The target is an anti-anti-sigma factor (antagonist of RsbW) from Rhodomicrobium.

Target sequence: MTSTDAKTLELPGTLDIRTVPELKESLVAMLAVSPDLRVIGSDVAIATTPGLQLLMSAACSAEKQGGSLVLVDPSQTLQAAFTDIGCSSLITDWSKADG

Starting minibinder: SLEISEEELRALREAVEELRRKKSEGEISEEDFLDLMEVVFEVLDKMLEAVKAEKDPEEKKRLAKRFIDAGAYVLGLN

Backbone model:
Amino acid sequence: MTSTDAKTLELPGTLDIRTVPELKESLVAMLAVSPDLRVIGSDVAIATTPGLQLLMSAACSAEKQGGSLVLVDPSQTLQAAFTDIGCSSLITDWSKADG
Amino acid sequence: SLEISEEELRALREAVEELRRKKSEGEISEEDFLDLMEVVFEVLDKMLEAVKAEKDPEEKKRLAKRFIDAGAYVLGLN
Repeated sequence: MTSTDAKTLELPGTLDIRTVPELKESLVAMLAVSPDLRVIGSDVAIATTPGLQLLMSAACSAEKQGGSLVLVDPSQTLQAAFTDIGCSSLITDWSKADG
Repeated sequence: SLEISEEELRALREAVEELRRKKSEGEISEEDFLDLMEVVFEVLDKMLEAVKAEKDPEEKKRLAKRFIDAGAYVLGLN
């Protein structure tokens, strides 16, 4: 059983169409409790389109509720994926949101 | 590069919403849902490949924005 406290989600090693639906459900549940999301990205070794879109959508949803998404320890895979699409600033912004 | 129209984006969002409803009501299995969602993401994958292939920084930024906007409509993490 994946343990999700009120504020933290650990991303799995693979972010793809098979893992994203459960992660989305977890993020929705977390947003129902708090507008601030804390996500740990250190284990991510494979990130595909559904995974990138999930993170961007979750950050947007948190901001709509007056909070933010913080991405802790983004793996090199995550950083490279966002850099490849010209969105490295998103990783930077999410890594700095805790102050 | 392939650009998706606003009408096509709306159609994708409506398809995803219908797939979610059908899954929640038991009209389709989890396996069928994942297979159909993979088709939806194939459209987004083509946009992503166009972004990755673009070498001009300003055009790459424009294509990335359209990719992000398209995904926001499709995923609907409202």

All structures and outcomes here are computed rather than measured, with each design judged on its predicted interface.

## Mutant 1

What does D to Y at position 69, in the binder's third helix, do to the starting design?

It brings a predicted gain and becomes the running best. The starting design cannot be placed reliably on the target, and Y69 makes no consistent contact, so the contacts do not explain the improvement.

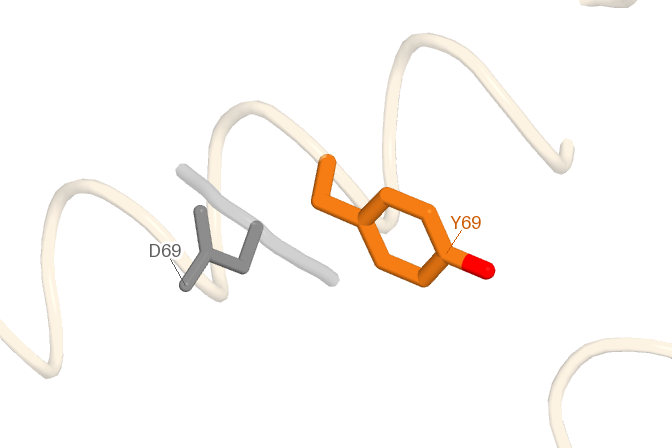
D to Y at position 69, old side chain gray and new orange; target residues, blue in close-ups, are too distant to appear here. Each close-up shows one of several predicted models, with close polar atoms joined by dashes; the description keeps to bonds found in a majority of the models.

## Mutant 2

How does the binder fare with R to A at position 20, L to I at 34, A to L at 64 and F to Y at 67?

Binding is predicted to strengthen greatly, and all four mutations are kept. In helix 3, L64 packs against target C87, whereas alanine only grazed target I85. Y67 gives up phenylalanine's contact with target T49 but stays against Q53 and M56, adding a hydrogen bond to Q53. In helix 1, A20 removes a positive charge near target K24, while I34 in helix 2 preserves packing with target I17 and R18. Better packing, hydrogen bonding and reduced repulsion may all contribute.

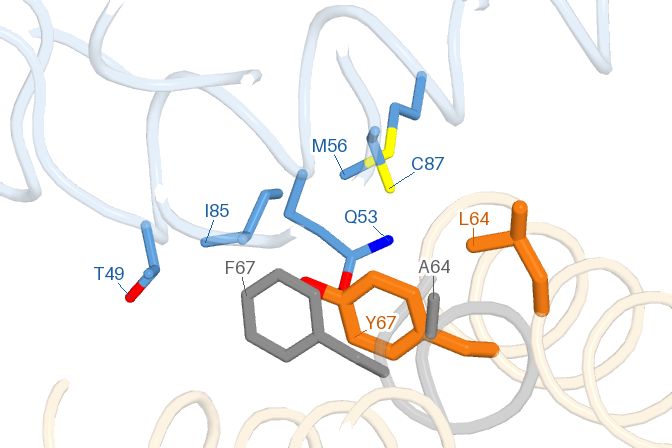
F to Y at position 67 and A to L at 64, with target T49, Q53, M56, I85 and C87.

## Mutant 3

What follows from L to Y at position 48, in helix 2?

The mutant is far inferior by the score and is dropped. Y48 retains leucine's contact with target I85, reaches L52 and A81, and hydrogen bonds to the A81 backbone. However, the binder loses contacts elsewhere, including those of its F33 with target P21 and its I68 with target S57. Accommodating the ring may shift the whole binder.

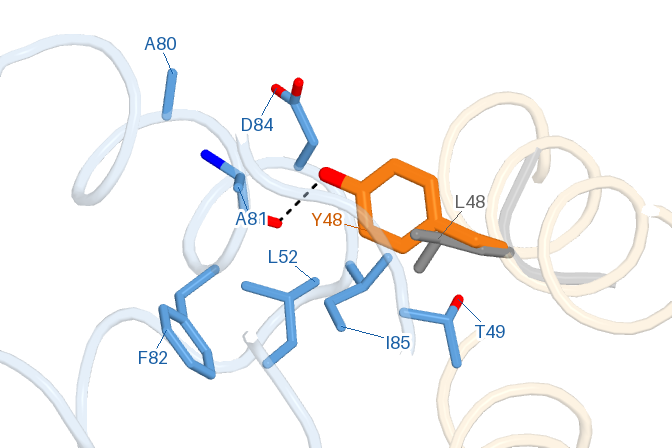
L to Y at position 48 near target L52, A81 and I85, with the old binder overlaid on the new pose.

## Mutant 4

What happens with E to S at position 31 and G to A at 71?

Affinity is expected to fall sharply, so neither is kept. Serine cannot replace the salt bridge from binder E31 to target R18. In helix 3, G71 lies just against target Q53 and S57, where an added methyl group may hinder close approach. Either mutation could be responsible.

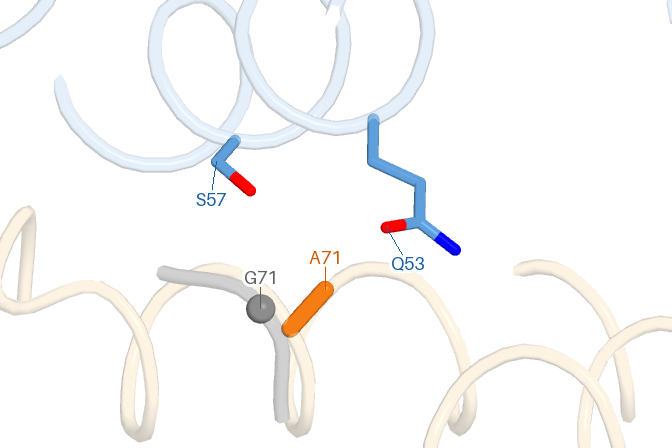
G to A at position 71, beside target Q53 and S57.

## Mutant 5

How do I to Y at position 34 and L to I at 77 compare with the running best?

Predicted binding is essentially unchanged, and the running best stands. Y34 covers target I17 and R18 as isoleucine did. In the binder's terminal loop, I77 still meets target K24 and S57 but loses the backbone hydrogen bond to S61. New packing between binder L75 and target L54 may help offset losses here and elsewhere.

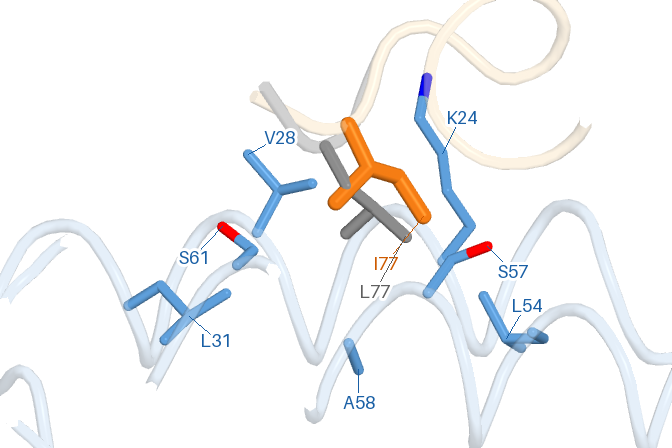
L to I at position 77, with target residues including K24, S57 and S61.

## Mutant 6

What is the effect of F to L at position 33 with Y to F at 67?

The pair gives a large predicted loss and is discarded. L33 does not maintain the ring's contact with target P21. F67 still packs against target Q53 and M56, but its hydrogen bonding to Q53 is gone. This suggests a role for the tyrosine hydroxyl, though the two effects cannot be separated.

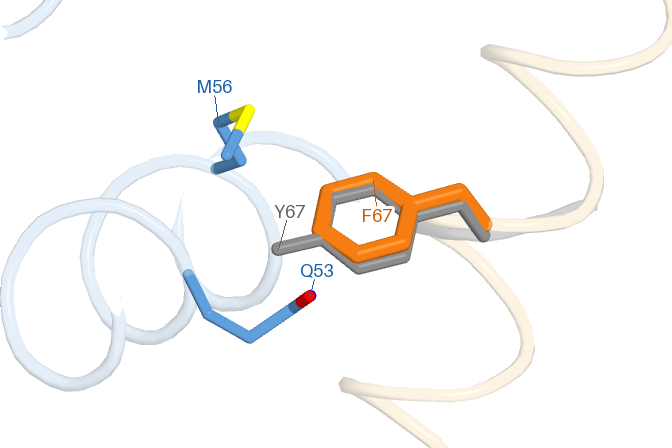
Y to F at position 67, with target Q53 and M56.

## Mutant 7

Where do F to L at position 41 and Y to W at 67 lead?

They are predicted to weaken binding severely and are not retained. In the running best, F41 lies against target I17, P50 and Q53, and Y67 also engages Q53. The mutant has no dependable placement, perhaps because leucine underfills one site or tryptophan crowds the other.

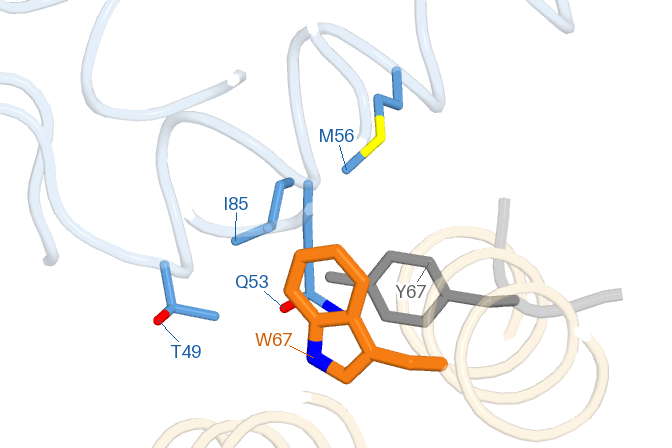
Y to W at position 67, with target T49, Q53, M56 and I85.

## Mutant 8

What about F to V at position 41 and L to T at 48, both in helix 2?

This mutant is much inferior by the score and is set aside. Its position on the target is uncertain. The shorter, beta-branched side chains probably supply less of the hydrophobic surface that met target I17, P50 and I85, and may also destabilize the helix.

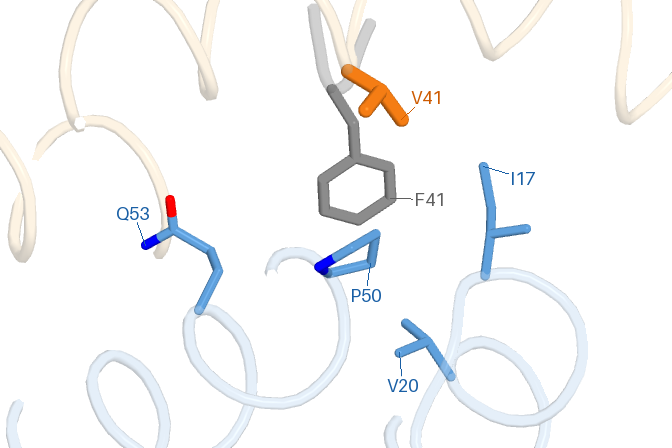
F to V at position 41, overlaid on the earlier pose, with target I17, V20, P50 and Q53.

## Mutant 9

What results from I to N at position 34, M to I at 37, Y to T at 67 and A to T at 72?

A large predicted loss leaves the running best in place. Polar N34 only brushes target I17 and no longer packs against R18. T67 keeps a backbone hydrogen bond to target Q53 but lacks the ring's packing on Q53 and M56. I37 still meets target I17, and T72 adds a hydrogen bond to target S57, apparently too little compensation.

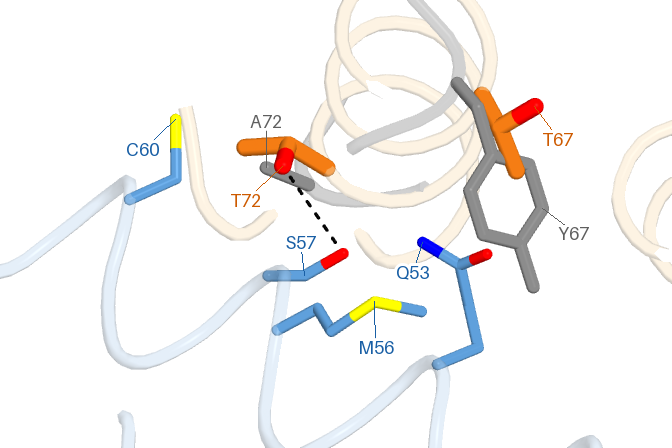
A to T at position 72 and Y to T at 67, with target Q53, M56, S57 and C60.

## Mutant 10

How does the design respond to M to Y at position 37 and K to R at 65?

The pair is expected to enhance affinity and joins the running best. Methionine touched target I17, while Y37 spans both I17 and P21, and nearby binder F41 gains target V20. R65 has no stable target contact, so a broad ring covering this nonpolar patch is the likelier explanation, although it is not tested alone.

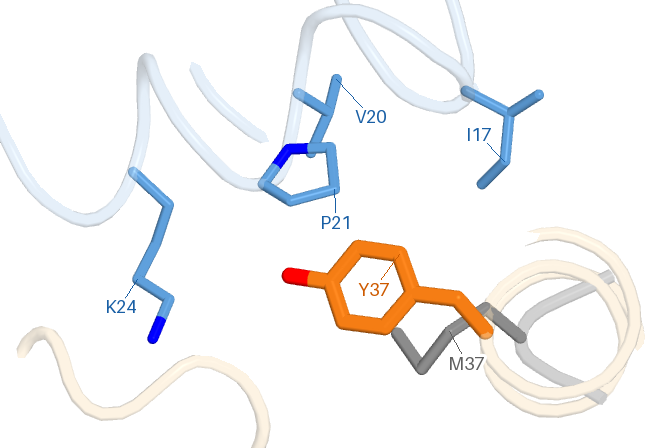
M to Y at position 37, with target I17, V20, P21 and K24.

## Mutant 11

What does G to H at position 71 do on its own?

It is predicted to weaken binding greatly, so glycine stays. G71 skims target Q53 and S57, and with histidine the complex can no longer be modelled confidently. Helix 3 probably passes too close to the target here to fit a side chain, consistent with the alanine in mutant 4.

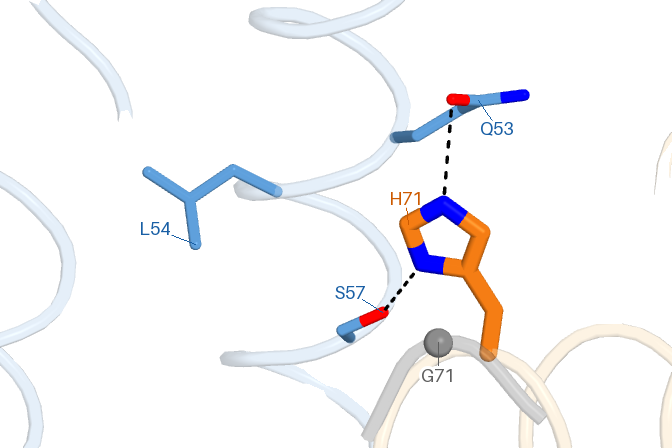
G to H at position 71, with target Q53, L54 and S57.

## Mutant 12

What comes of L to M at position 48 and L to Y at 77?

Expected affinity drops steeply, and both are rejected. M48 keeps target I85 but loses T49. Y77 reaches further than leucine, adding target K24, V28, L31 and L54. Yet hydrogen bonds from binder D45 to target T49 and binder I68 to target S57 disappear, suggesting that the central fit suffers despite the extra packing at the edge.

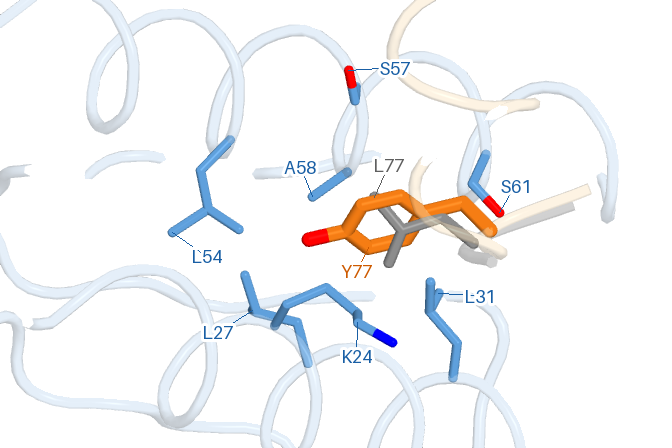
L to Y at position 77, with target residues including K24, L31, L54 and S61.

## Mutant 13

How do K to V at position 52 and I to A at 68 fare?

The mutant is superior by the score and becomes the running best. In helix 2, lysine only grazed target D84 and I85, whereas V52 packs against the hydrophobic I85. A68 preserves isoleucine's contacts with target M56, C60 and S57, and binder L64 now reaches target L90. The smaller side chains may let the helices settle better, though neither can be credited alone.

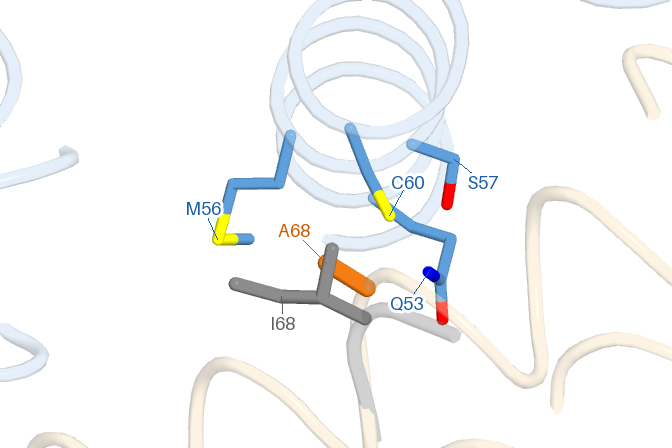
I to A at position 68, with target Q53, M56, S57 and C60.

## Mutant 14

What is the outcome of L to F at position 77 alone?

It is a predicted loss, so leucine remains. L77 now rests against target L27, V28 and S57, and phenylalanine extends this to K24, L31, L54, A58 and S61. Meanwhile, binder Y67 and A68 lose their backbone hydrogen bonds to target Q53 and S57. As with tyrosine, a ring here may pull helix 3 out of alignment.

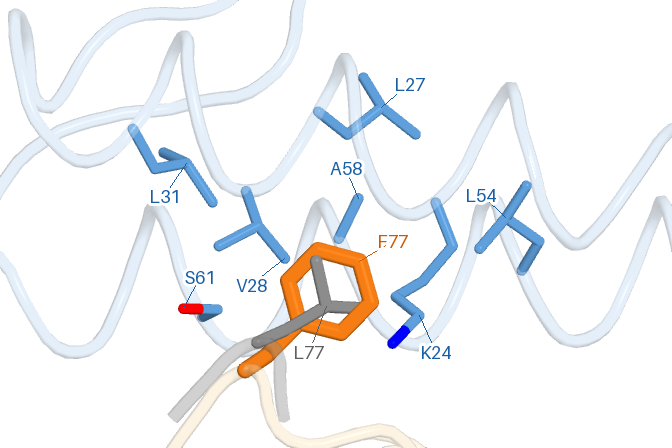
L to F at position 77, with target residues including L27, V28, L31 and L54.

## Mutant 15

What happens when I to A at position 34 accompanies Y to H at 37?

Together they are expected to reduce affinity greatly, and neither is kept. Both new side chains make only glancing contact with target I17, and their predecessors' packing on target R18 and P21 is lost. Alanine and the smaller, more polar histidine ring seem to leave this patch poorly covered.

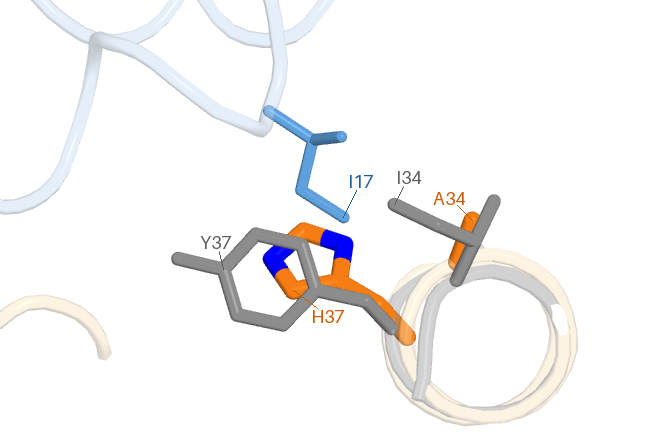
Y to H at position 37 and I to A at 34 near target I17, with the old binder overlaid on the new pose.

## Mutant 16

What do V to P at position 52 and A to W at 68 produce?

The predicted loss is large, and the running best is unchanged. P52 loses contact with target I85 and may distort helix 2, since proline lacks a backbone NH. W68 reaches target L90 but gives up the backbone hydrogen bond to S57, possibly because its bulk holds helix 3 away.

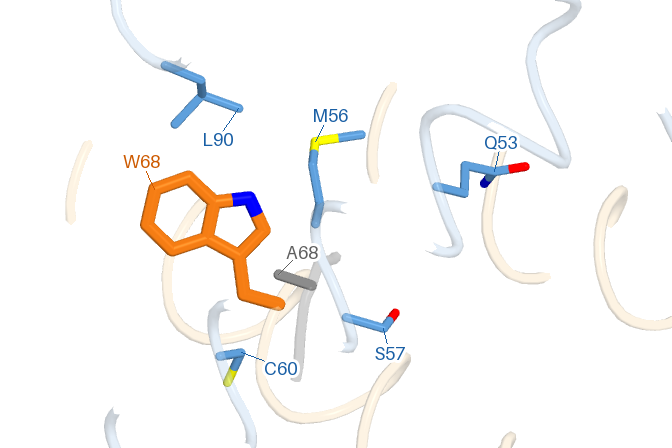
A to W at position 68, with target Q53, M56, S57, C60 and L90.

## Mutant 17

How does Y to R at position 37 combine with A to L at 72?

The combination is far inferior by the score and is dropped. R37 keeps target I17 but loses P21, and binder E38 and F41 also leave I17. The salt bridge to target R18 passes from binder E31 to E30, while L72 adds packing on target C60 and S61. The pattern suggests that helix 2 slips, which either mutation could cause.

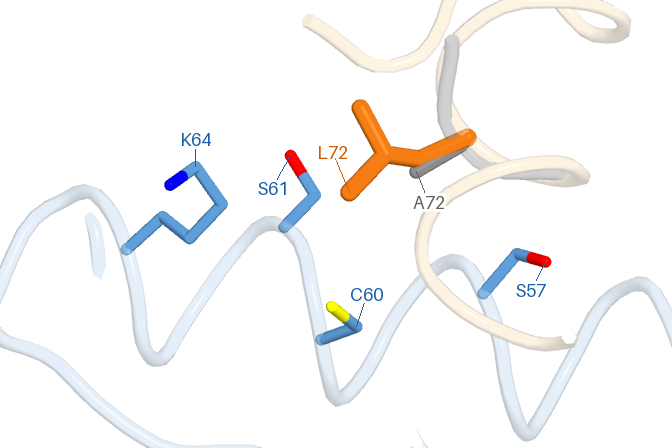
A to L at position 72, with target S57, C60, S61 and K64.

## Mutant 18

What follows from Y to E at position 37, L to A at 48, Y to R at 67 and L to M at 75?

Binding is predicted to weaken drastically, and none is kept. No reliable bound arrangement emerges. Charges replace the rings that covered target I17, P21, Q53 and M56, and alanine shortens a side chain that met target T49. These seem likelier causes than replacing binder L75, which scarcely reached target K24 and L54.

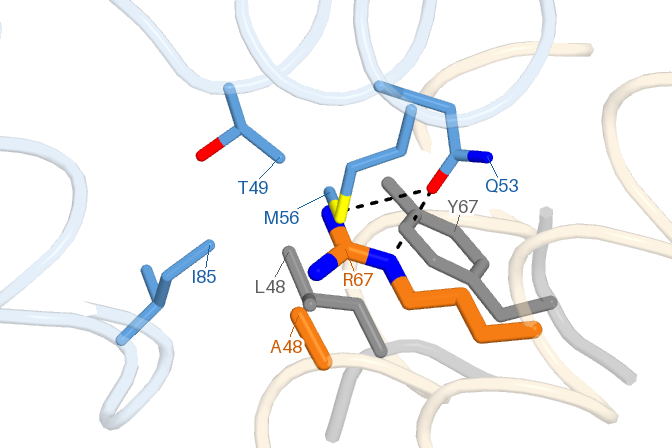
Y to R at position 67 and L to A at 48, with target T49, Q53, M56 and I85.

## What the target wants

The best design is mutant 13, which also carries the mutations of mutants 1, 2 and 10. It has a confidently modelled interface and is predicted to bind far more strongly than the start.

Final sequence: SLEISEEELRALREAVEELARKKSEGEISEEDFIDLYEVVFEVLDKMLEAVVAEKDPEEKKRLLRRYAYAGAYVLGLN

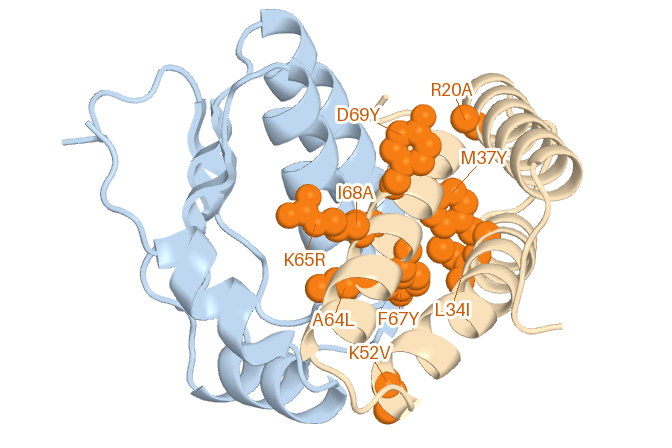
The final complex, with the target pale blue, the binder pale orange and side chains that differ from the start as orange spheres.

Along binder helix 2, the predictions favor aromatic rings at 33, 37 and 41 and a sizeable hydrophobic residue at 34, together covering target I17, V20, P21 and P50. They also favor an acidic residue at 31 opposite target R18, and aliphatic L48 and V52 against target T49 and I85.

In helix 3, the preferred pattern is leucine at 64 against target C87 and L90, and tyrosine at 67 to both pack against and hydrogen bond with target Q53. Small residues at 68, 71 and 72 suit the close approach around target S57. In the binder's terminal loop, L77 meets target L27 and V28, and both it and binder N78 hydrogen bond to target S61.

Single mutations argue against tyrosine at binder position 48, histidine at 71 and phenylalanine at 77. Combined mutations suggest also avoiding proline at 52 and smaller or charged replacements for the interface rings. Extra local packing tends to be disfavored when it comes at the cost of the backbone hydrogen bonds between helix 3 and target Q53 and S57.